An isoleucine marks the site examined here, a hydrophobic side chain that shares its strand with an arginine and a lysine. It belongs to a translation elongation factor EFTu/EF1A C-terminal domain-containing protein from Gammaproteobacteria, and the binder is a 112-residue nanobody (VHH). All structures and effects on binding described here come from a computational model, and none from a laboratory measurement.

Target sequence: MDLVITFTSPSDGGREHLPDLLGGQYRPHVVDGRPRDEYLGVQFVGCSVTPDFNVEIPVTVRLPYKGVDYSAPKVGARFIIKEGGKTVGGGRVAKL

Starting nanobody: EVQLVESGGGLVQAGGSLRLSCVASGITIKNDALAWYRQPPGNERDWVATIIGSKLDYADSVKGRFTVSRDNAKNTLYLQMNSLEPEDTATYYCWDFENRIWGQGTLVTVSS

Predicted starting complex, target first:
């Protein structure tokens, strides 16, 4: 699944440092505006640009968790990125 | 009790302007990721704009015509809508991603 994301800067309450987007170790949750509001765990596996805060970053994620309903996201769906209770950014679905 | 209440909708002629308000109670929205959505008659709810921190994003159909702002002292999210077109006719909703709540909506009708 391809996303376009933005990481919130430290001054806006985001991360102090950008995560590693390529190694498969960054596994945050995404939250969208659907009824029943499920947190969806994703695994970051690809990024074709140099990441920075407050810029749009095209990324590729895997949907690794069994029993999670990943069928609801649509192209253009908007979401925030959460690490536990902390919002670290947001984005949209670019390609399923 | 947590609520978002939209207001400022109404009937306006094409080319006109409206400012929508979304007043929050029971929560403070100053650090929240917030959005405006709209639902045209007989259609699905479509994304209009998002504010996350200082970043503002707009749907292509409204860029240059709509402006989102936040007044933390009034705990209120605004949508300034200029150069309105009949295609902007919809019920407008605010959404708080953090608290996962919708407002009740405010109807905007743009006549030709």
């Amino acid at each position: 699944m391809d996303l376009v994301i933005t990481f919130t800067s430290p001054s806006d309450g985001g991360r102090e440092h950008l995560p590693d987007l390529l190694g498969g170790q960054y596994r945050p949750h995404v939250v969208d505006g659907r009824p029943r509001d499920e947190y969806l765990g994703v695994q970051f596996v690809g990024c074709s640009v140099t990441p920075d805060f407050n810029v749009e970053i095209p990324v590729t994620v895997r949907l690794p968790y069994k029993g999670v309903d990943y069928s609801a996201p649509k192209v253009g769906a908007r979401f925030i990125i959460k690490e536990g209770g902390k919002t670290v950014g947001g984005g949209r679905v670019a390609k399923l | 009790e947590v609520q978002l209440v939209e207001s400022g909708g109404g009937l306006v002629q094409a080319g006109g302007s409206l400012r929508l308000s979304c007043v929050a109670s029971g929560i403070t929205i100053k650090n929240d990721a917030l959005a405006w959505y709209r639902q045209p008659p007989g259609n699905e709810r479509d994304w209009v704009a998002t504010i996350i921190g200082s970043k503002l994003d707009y749907a292509d159909s409204v860029k240059g015509r709509f402006t989102v702002s936040r007044d933390n002292a009034k705990n209120t999210l605004y949508l300034q809508m200029n150069s309105l077109e009949p295609e902007d006719t919809a019920t407008y909703y605010c959404w708080d991603f953090e608290n996962r709540i919708w407002g009740q909506g405010t109807l905007v009708t743009v006549s030709s």

Numbering runs sequentially along each chain and follows no antibody scheme. The target presents strand residues, including Thr6, Thr8, Arg78, Ile80, Lys82 and Thr87, along with loops carrying Asp12, Asp32, Gly33 and Tyr39. The nanobody meets them mainly through CDR2 and CDR3. From its framework, Trp47 lies against target Arg78, Trp102 rests on target Gly33, and Glu44 pairs with target Lys74. Each step makes substitutions in the baseline, meaning the best design so far, and is judged against it.

Step 1 introduces S54D/K55W/F97L. In CDR2, Ser54 hydrogen-bonds to target Asp12 and Lys55 lies against target Thr6, while Phe97 of CDR3 covers target Asp32, Arg78, Phe79 and Ile80. Predicted binding with these substitutions worsens sharply. The model finds no reliable arrangement of the complex, so there are no new contacts to read. An aspartate beside target Asp12 could be repelled, and leucine offers less surface than phenylalanine, but the effects cannot be separated.

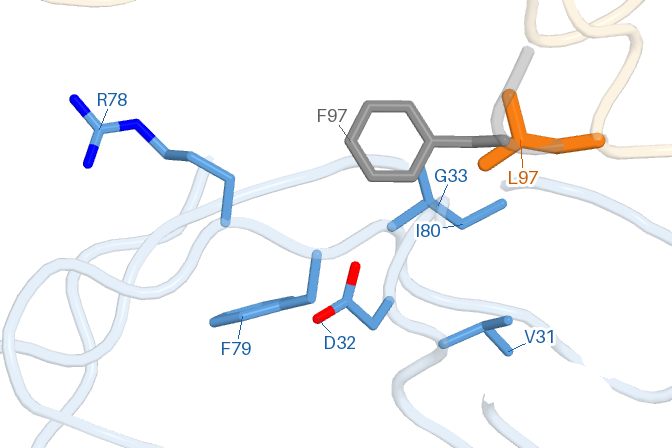
The site of F97L near target Asp32, Arg78, Phe79 and Ile80, with the old side chain in gray, the new one in orange and target residues in blue. In every panel, a dashed line is a polar contact in that particular model; the text goes by what most predictions agree on, which may be fewer bonds.

Step 2 makes E98W alone. Glu98, in CDR3, forms a salt bridge with target Lys82 and a hydrogen bond with target Thr87. With tryptophan there, the model predicts much looser binding and cannot place the nanobody with confidence. A bulky, neutral ring is probably a poor substitute for a carboxylate facing a lysine.

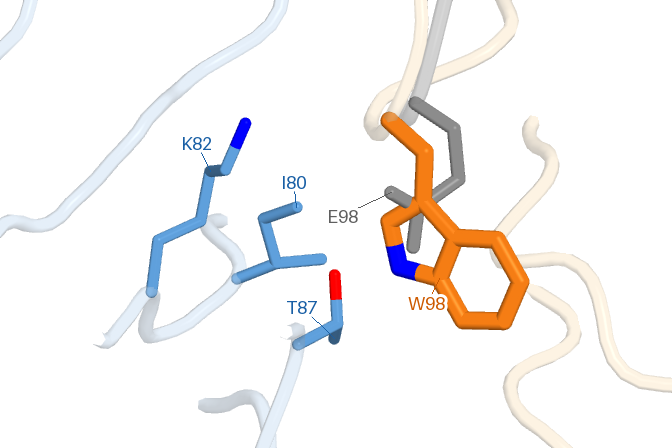
The site of E98W, with target Ile80, Lys82 and Thr87.

Step 3 takes K55W on its own, replacing the CDR2 lysine that rests on target Thr6. The variant's affinity is estimated to be higher than that of the baseline. Trp55 spans target Thr6 and Thr8. Nearby, binder Ile52 gains contact with target Thr8 and Gly89, and binder Asp57 forms a salt bridge with target Arg78. The broad indole ring likely suits the threonines, whose methyl groups offer nonpolar surface, and may help seat the rest of CDR2. K55W is carried forward, and the loss in step 1 now points to the substitutions that accompanied it.

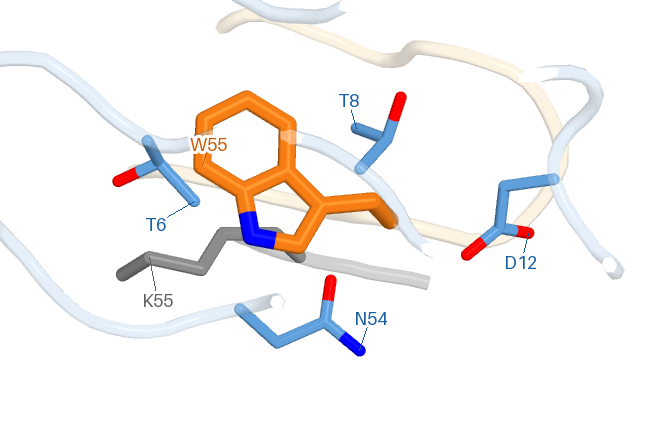
K55W, with target Thr6, Thr8, Asp12 and Asn54.

Step 4 tests S54V at the CDR2 serine, which hydrogen-bonds to target Asp12 through both side chain and backbone. In the prediction, this binder underperforms the baseline. Val54 only grazes Asp12. Binder Trp55 gains a hydrogen bond to target Thr6 but leaves Thr8, and binder Phe97 picks up target Gly33. Valine has no hydroxyl to offer a carboxylate, which plausibly accounts for the decline.

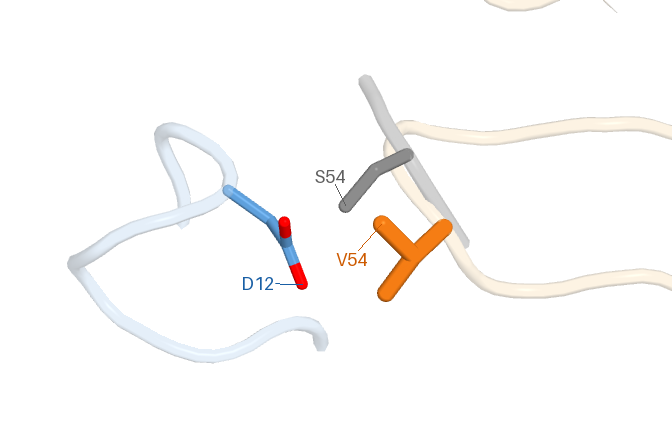
S54V beside target Asp12.

Step 5 combines G53D/R100Y. Gly53 in CDR2 makes only glancing contact with target Asp12, and Arg100 in CDR3 lies along target Val31, Asp37 and Tyr39. If the pair is introduced, binding is expected to weaken. No dependable model of the complex emerges. A negative charge next to Asp12 is again a candidate cause, although the tyrosine may contribute.

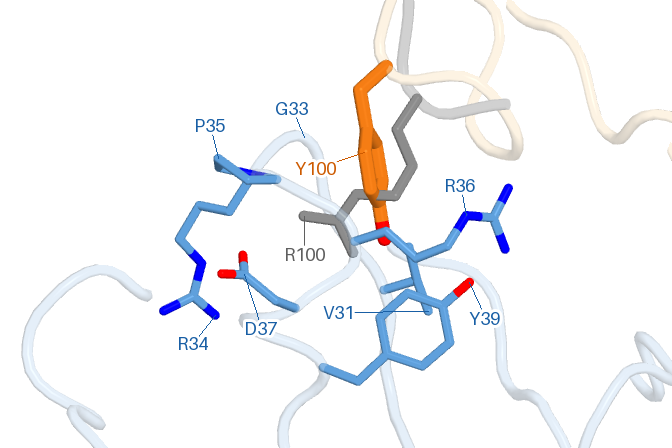
The site of R100Y, with target Val31, Asp37, Tyr39 and neighboring residues.

Step 6 applies D32E/W55R/F97W. The nanobody's own Asp32, in CDR1, has no lasting contact with the target. Its Trp55 covers target Thr6 and Thr8, and its Phe97 now touches target Val31, Asp32, Phe79 and Ile80. The combination seems, by computation, to hurt binding. Binder Glu32 also stays clear of the target. Arg55 hydrogen-bonds to target Thr6 and the backbone of target Asn54 but misses Thr8, and the bridge from binder Asp57 to target Arg78 disappears. Trp97 additionally reaches target Gly33 and Arg78. Losing contacts that arrived with Trp55 may outweigh these additions.

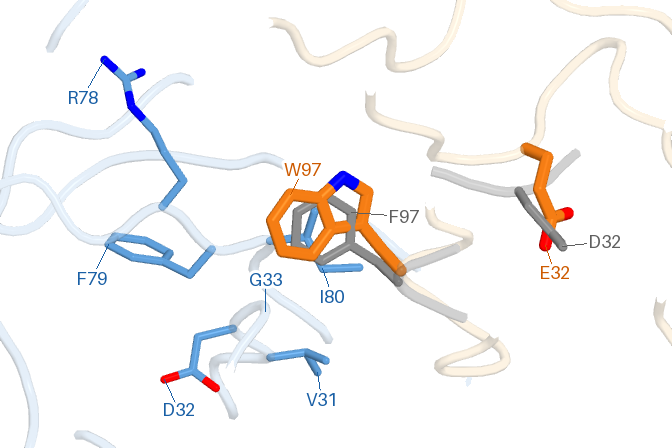
F97W and D32E, with target Val31, Asp32, Gly33, Arg78, Phe79 and Ile80.

Step 7 makes A33G/G53M/E98K. Ala33 of CDR1 sits against target Ile80, binder Gly53 skims target Asp12, and binder Glu98 engages target Lys82 and Thr87. Modelled binding worsens. The new glycine no longer holds contact with Ile80. Met53 leans on Asp12, while binder Ser54 loses its backbone hydrogen bond to that residue. Lys98 gives up both partners and merely brushes target Tyr39. Reversing the charge opposite Lys82 is a likely liability, though it is not isolated here.

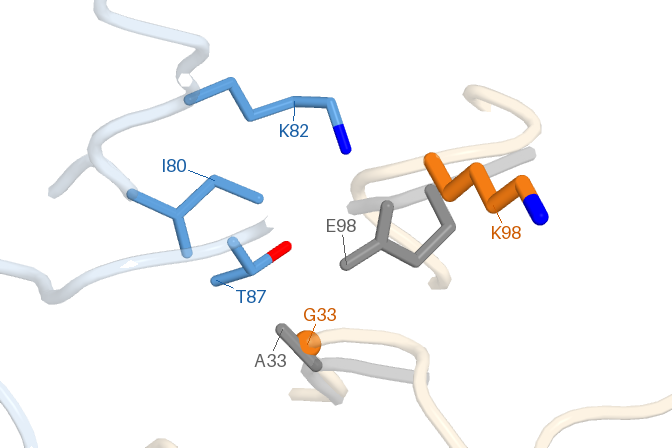
E98K and A33G, with target Ile80, Lys82 and Thr87.

Step 8 is G53A, which adds a methyl group where CDR2 passes lightly over target Asp12. With this substitution, the model shows steady binding. Ala53 settles against Asp12, so there appears to be room for a side chain, but a small nonpolar contact brings no evident benefit. The baseline keeps its glycine.

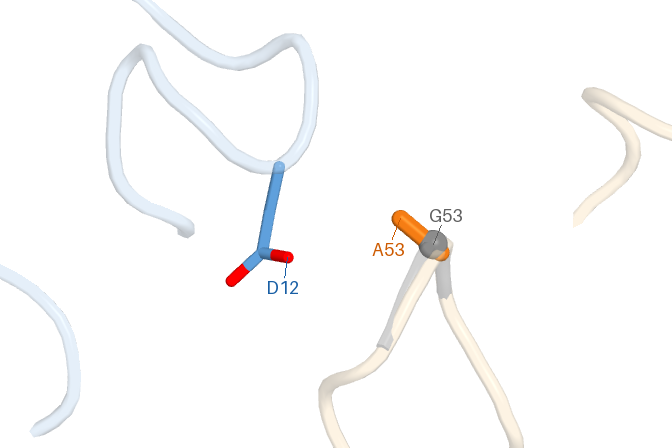
G53A beside target Asp12.

Step 9 introduces W55G/W95N/E98D. Binder Trp55 lies on target Thr6 and Thr8, Trp95 of CDR3 on target Gly33, and binder Glu98 pairs with target Lys82 while bonding to Thr87. The variant's estimated affinity is far lower than that of the baseline, and its position on the target is uncertain. Removing two large rings strips away much packing surface, which may be enough to explain the result whatever the shorter acid does.

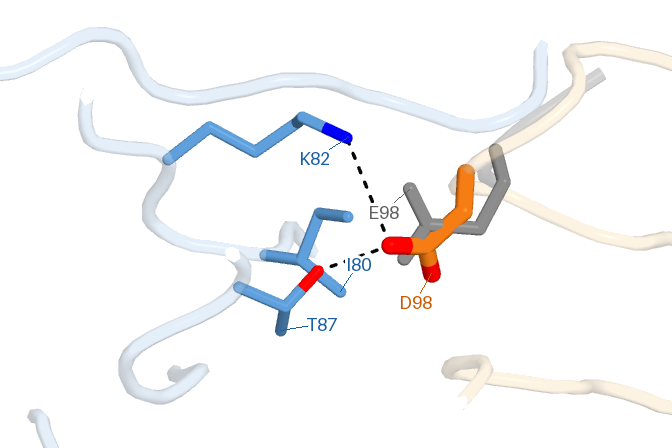
The site of E98D, with target Ile80, Lys82 and Thr87.

Step 10 assesses I52V/S54H/F97W. Ile52 of CDR2 touches target Thr8, Thr87 and Gly89, binder Ser54 bonds to target Asp12, and binder Phe97 occupies the patch around target Ile80. This binder is predicted to underperform the baseline. Of its former partners, the shortened residue 52 keeps only Thr8. His54 retains the backbone hydrogen bond to Asp12 but not the side-chain one. Trp97 touches target Val31, Gly33 and Ile80, leaving Asp32 and Phe79. Each substitution surrenders something, and the cost may be shared.

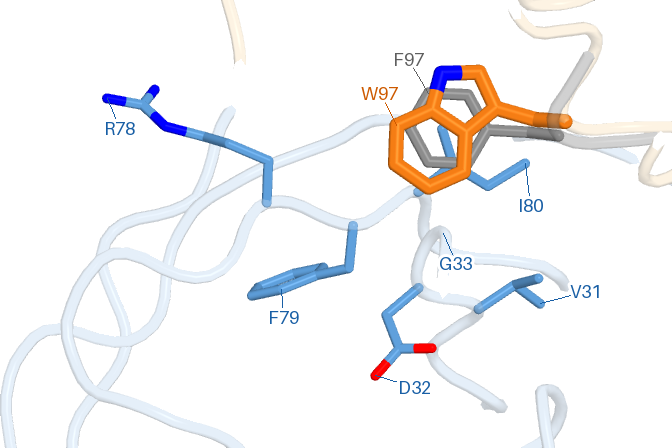
F97W, with target Val31, Asp32, Gly33, Arg78, Phe79 and Ile80.

Step 11 brings together G53K/S54H/R100Y. Binder Gly53 and Ser54 face target Asp12, the former only lightly, and binder Arg100 contacts target Val31, Asp37 and Tyr39. If these substitutions are made, computed binding weakens. Lys53 lies against Asp12 and hydrogen-bonds to the backbone of target Ser11, while His54 again keeps only the backbone bond. Tyr100 stays on Val31 and otherwise shifts to target Arg34, Pro35 and Arg36. Loss of the serine hydroxyl is shared with steps 4 and 10, making it a reasonable suspect.

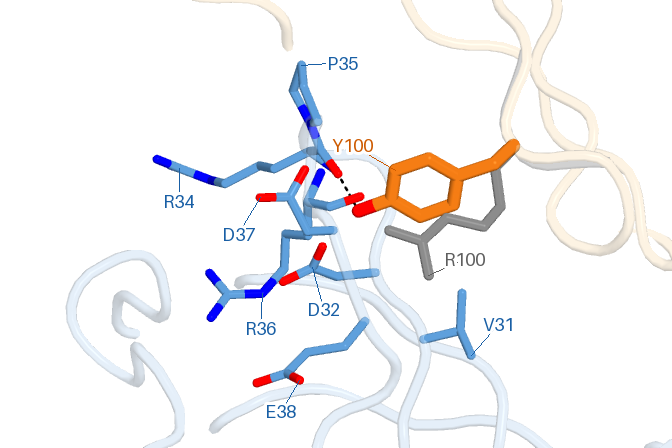
R100Y, with target Val31, Arg34, Pro35, Arg36 and Asp37.

Step 12 makes G53N/W95L/R100A. Binder Gly53 just reaches target Asp12, Trp95 rests on target Gly33, and Arg100 extends along target Val31, Asp37 and Tyr39. The set seems to help binding in the model. Asn53 lies against Asp12 and hydrogen-bonds to its backbone, and binder Trp55 now touches Asp12 too, although binder Ser54 loses its backbone bond. Leu95 preserves the contact with Gly33, and Ala100 meets target Arg34. A neutral amide may suit the Asp12 loop by adding a hydrogen bond without adding negative charge, but no substitution can be credited individually. All three enter the baseline.

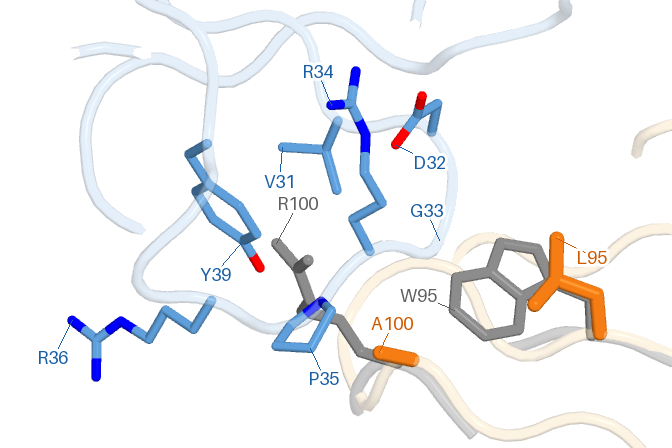
R100A and W95L, with target Val31, Gly33, Arg34 and Tyr39.

Step 13 tests D57E. Asp57 of CDR2 forms a salt bridge with target Arg78 while lying near the like-charged target Glu56. Predicted binding holds. Glu57 reproduces both the attraction and the unfavorable neighbor, and binder Phe97 gains contact with target Phe79. The position apparently accepts either length of acid, and the baseline retains Asp57.

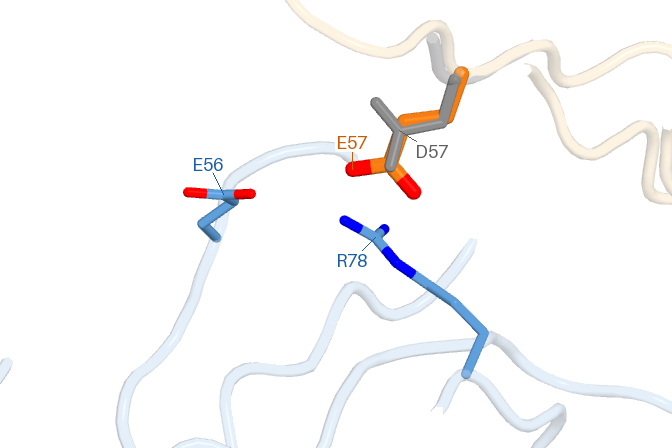
D57E, with target Glu56 and Arg78.

Step 14 introduces A33S/F97Y, adding a hydroxyl to each residue. Binder Ala33 touches target Ile80, and binder Phe97 lies against target Asp32 and Ile80. With this pair, the model predicts tighter binding. Ser33 and Tyr97 keep the same partners as their predecessors, so the contacts do not explain the gain or show which substitution supplies it. Both are carried forward.

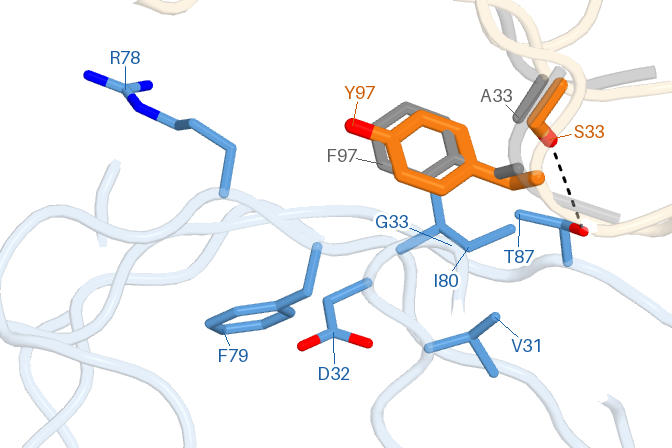
F97Y and A33S, with target Asp32, Ile80 and surrounding residues.

Step 15 applies I52R/Y97L. Binder Ile52 is now nestled among target Thr8, Ile80, Thr87 and Gly89, and binder Tyr97 touches target Asp32 and Ile80. Affinity is estimated to fall far below that of the baseline, with no convincing bound structure. A long, charged arginine probably fits poorly where a compact hydrophobic group sat. Leucine at 97 also featured in the large loss of step 1, though neither step isolates it.

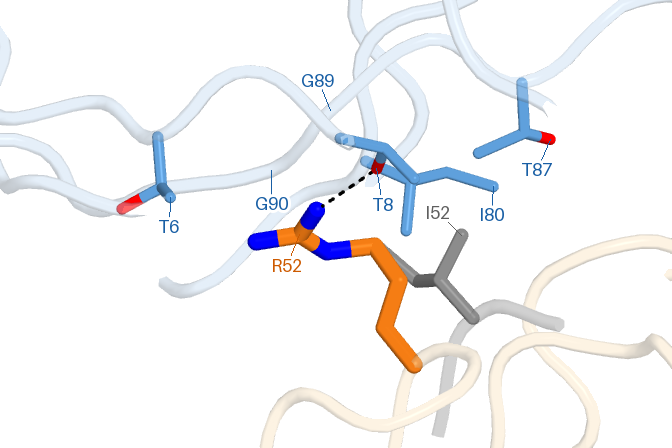
The site of I52R, with target Thr8, Ile80, Thr87 and Gly89.

Step 16 assesses L95I/Y97D, both in CDR3. Leu95 contacts target Gly33, and Tyr97 covers target Asp32 and Ile80. The binder is predicted to underperform the baseline by a wide margin, and the model cannot settle on how it docks. Aspartate at 97 would remove the ring from Ile80 and bring a like charge toward target Asp32. That seems the more disruptive substitution, but the branching of isoleucine near the backbone could also matter.

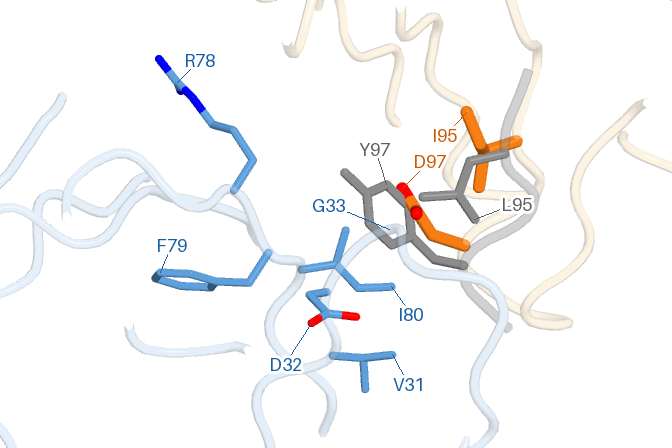
The sites of Y97D and L95I, with target Asp32, Gly33 and Ile80.

Step 17 makes Y97F/E98D. Binder Tyr97 rests on target Asp32 and Ile80, and binder Glu98 engages target Lys82 and Thr87. If both are introduced, binding is expected to stay about the same. Phe97 keeps the tyrosine's contacts, and Asp98 keeps the salt bridge while losing the hydrogen bond to Thr87. Unless opposing effects cancel, the ring at 97 and the charge at 98 matter more than the hydroxyl or the extra reach. This also suggests that the loss in step 9 arose mainly from replacing the tryptophans. The baseline is unchanged.

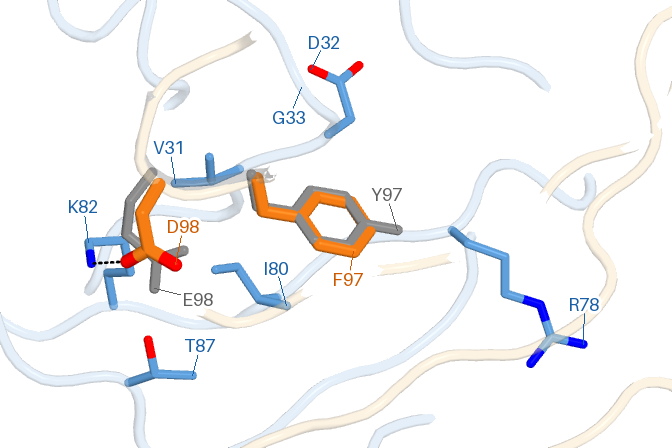
Y97F and E98D, with target Asp32, Ile80, Lys82 and Thr87.

Step 18 tests W55D alone, at the CDR2 tryptophan that covers target Thr6, Thr8 and Asp12. The prediction is that it severely hurts binding, and no trustworthy complex is obtained. Aspartate likely both uncovers the threonines and places a negative charge near Asp12, consistent with this position favoring a broad, neutral ring.

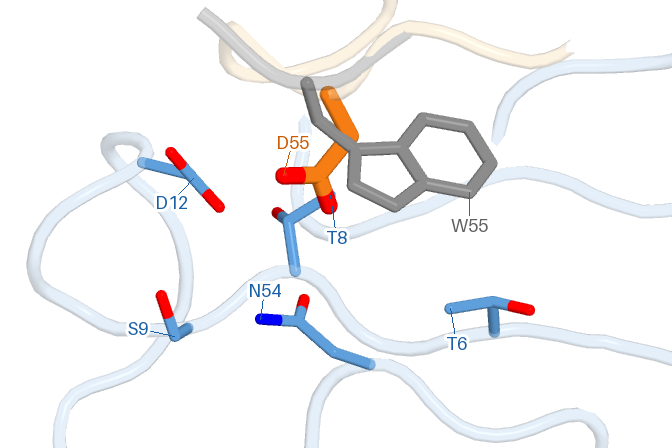
W55D, with the variant laid onto the earlier design's pose, alongside target Thr6, Thr8, Ser9, Asp12 and Asn54.

The best design overall is the baseline from step 14, which carries A33S/G53N/K55W/W95L/F97Y/R100A. It is predicted to bind far better than the starting nanobody, and its interface is modelled with confidence.

Final nanobody: EVQLVESGGGLVQAGGSLRLSCVASGITIKNDSLAWYRQPPGNERDWVATIINSWLDYADSVKGRFTVSRDNAKNTLYLQMNSLEPEDTATYYCLDYENAIWGQGTLVTVSS

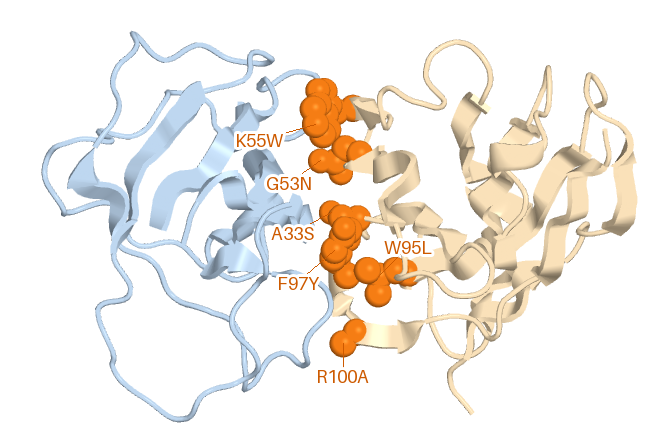
The whole final complex, with the target in pale blue, the binder in pale orange and the side chains that differ from the start as orange spheres.

Against this target, the predictions favor nonpolar cover over the strands, with polar partners alongside. In CDR2, they favor tryptophan at 55 over target Thr6 and Thr8, the only gain traced to a single substitution, and isoleucine at 52 against target Thr8, Ile80, Thr87 and Gly89. Target Ile80 is also met by a small residue at binder position 33 and by tyrosine or phenylalanine at 97. The target's Asp12 loop is best served by neutral hydrogen-bonding side chains, serine at 54 and, on less direct evidence, asparagine at 53. Acids at binder positions 57 and 98 pair with target Arg78 and Lys82, and either length appears acceptable. Framework Trp47 adds packing on Arg78, while leucine at 95 and alanine at 100 suffice in the final combination.

The predictions disfavor replacing Ser54 with valine, and putting aspartate at 55 or tryptophan at 98. On the evidence of combined substitutions only, they also argue against acids at 53, 54 or 97, near the target's aspartates, against lysine at 98, against valine or arginine at 52, and against leucine or tryptophan at 97.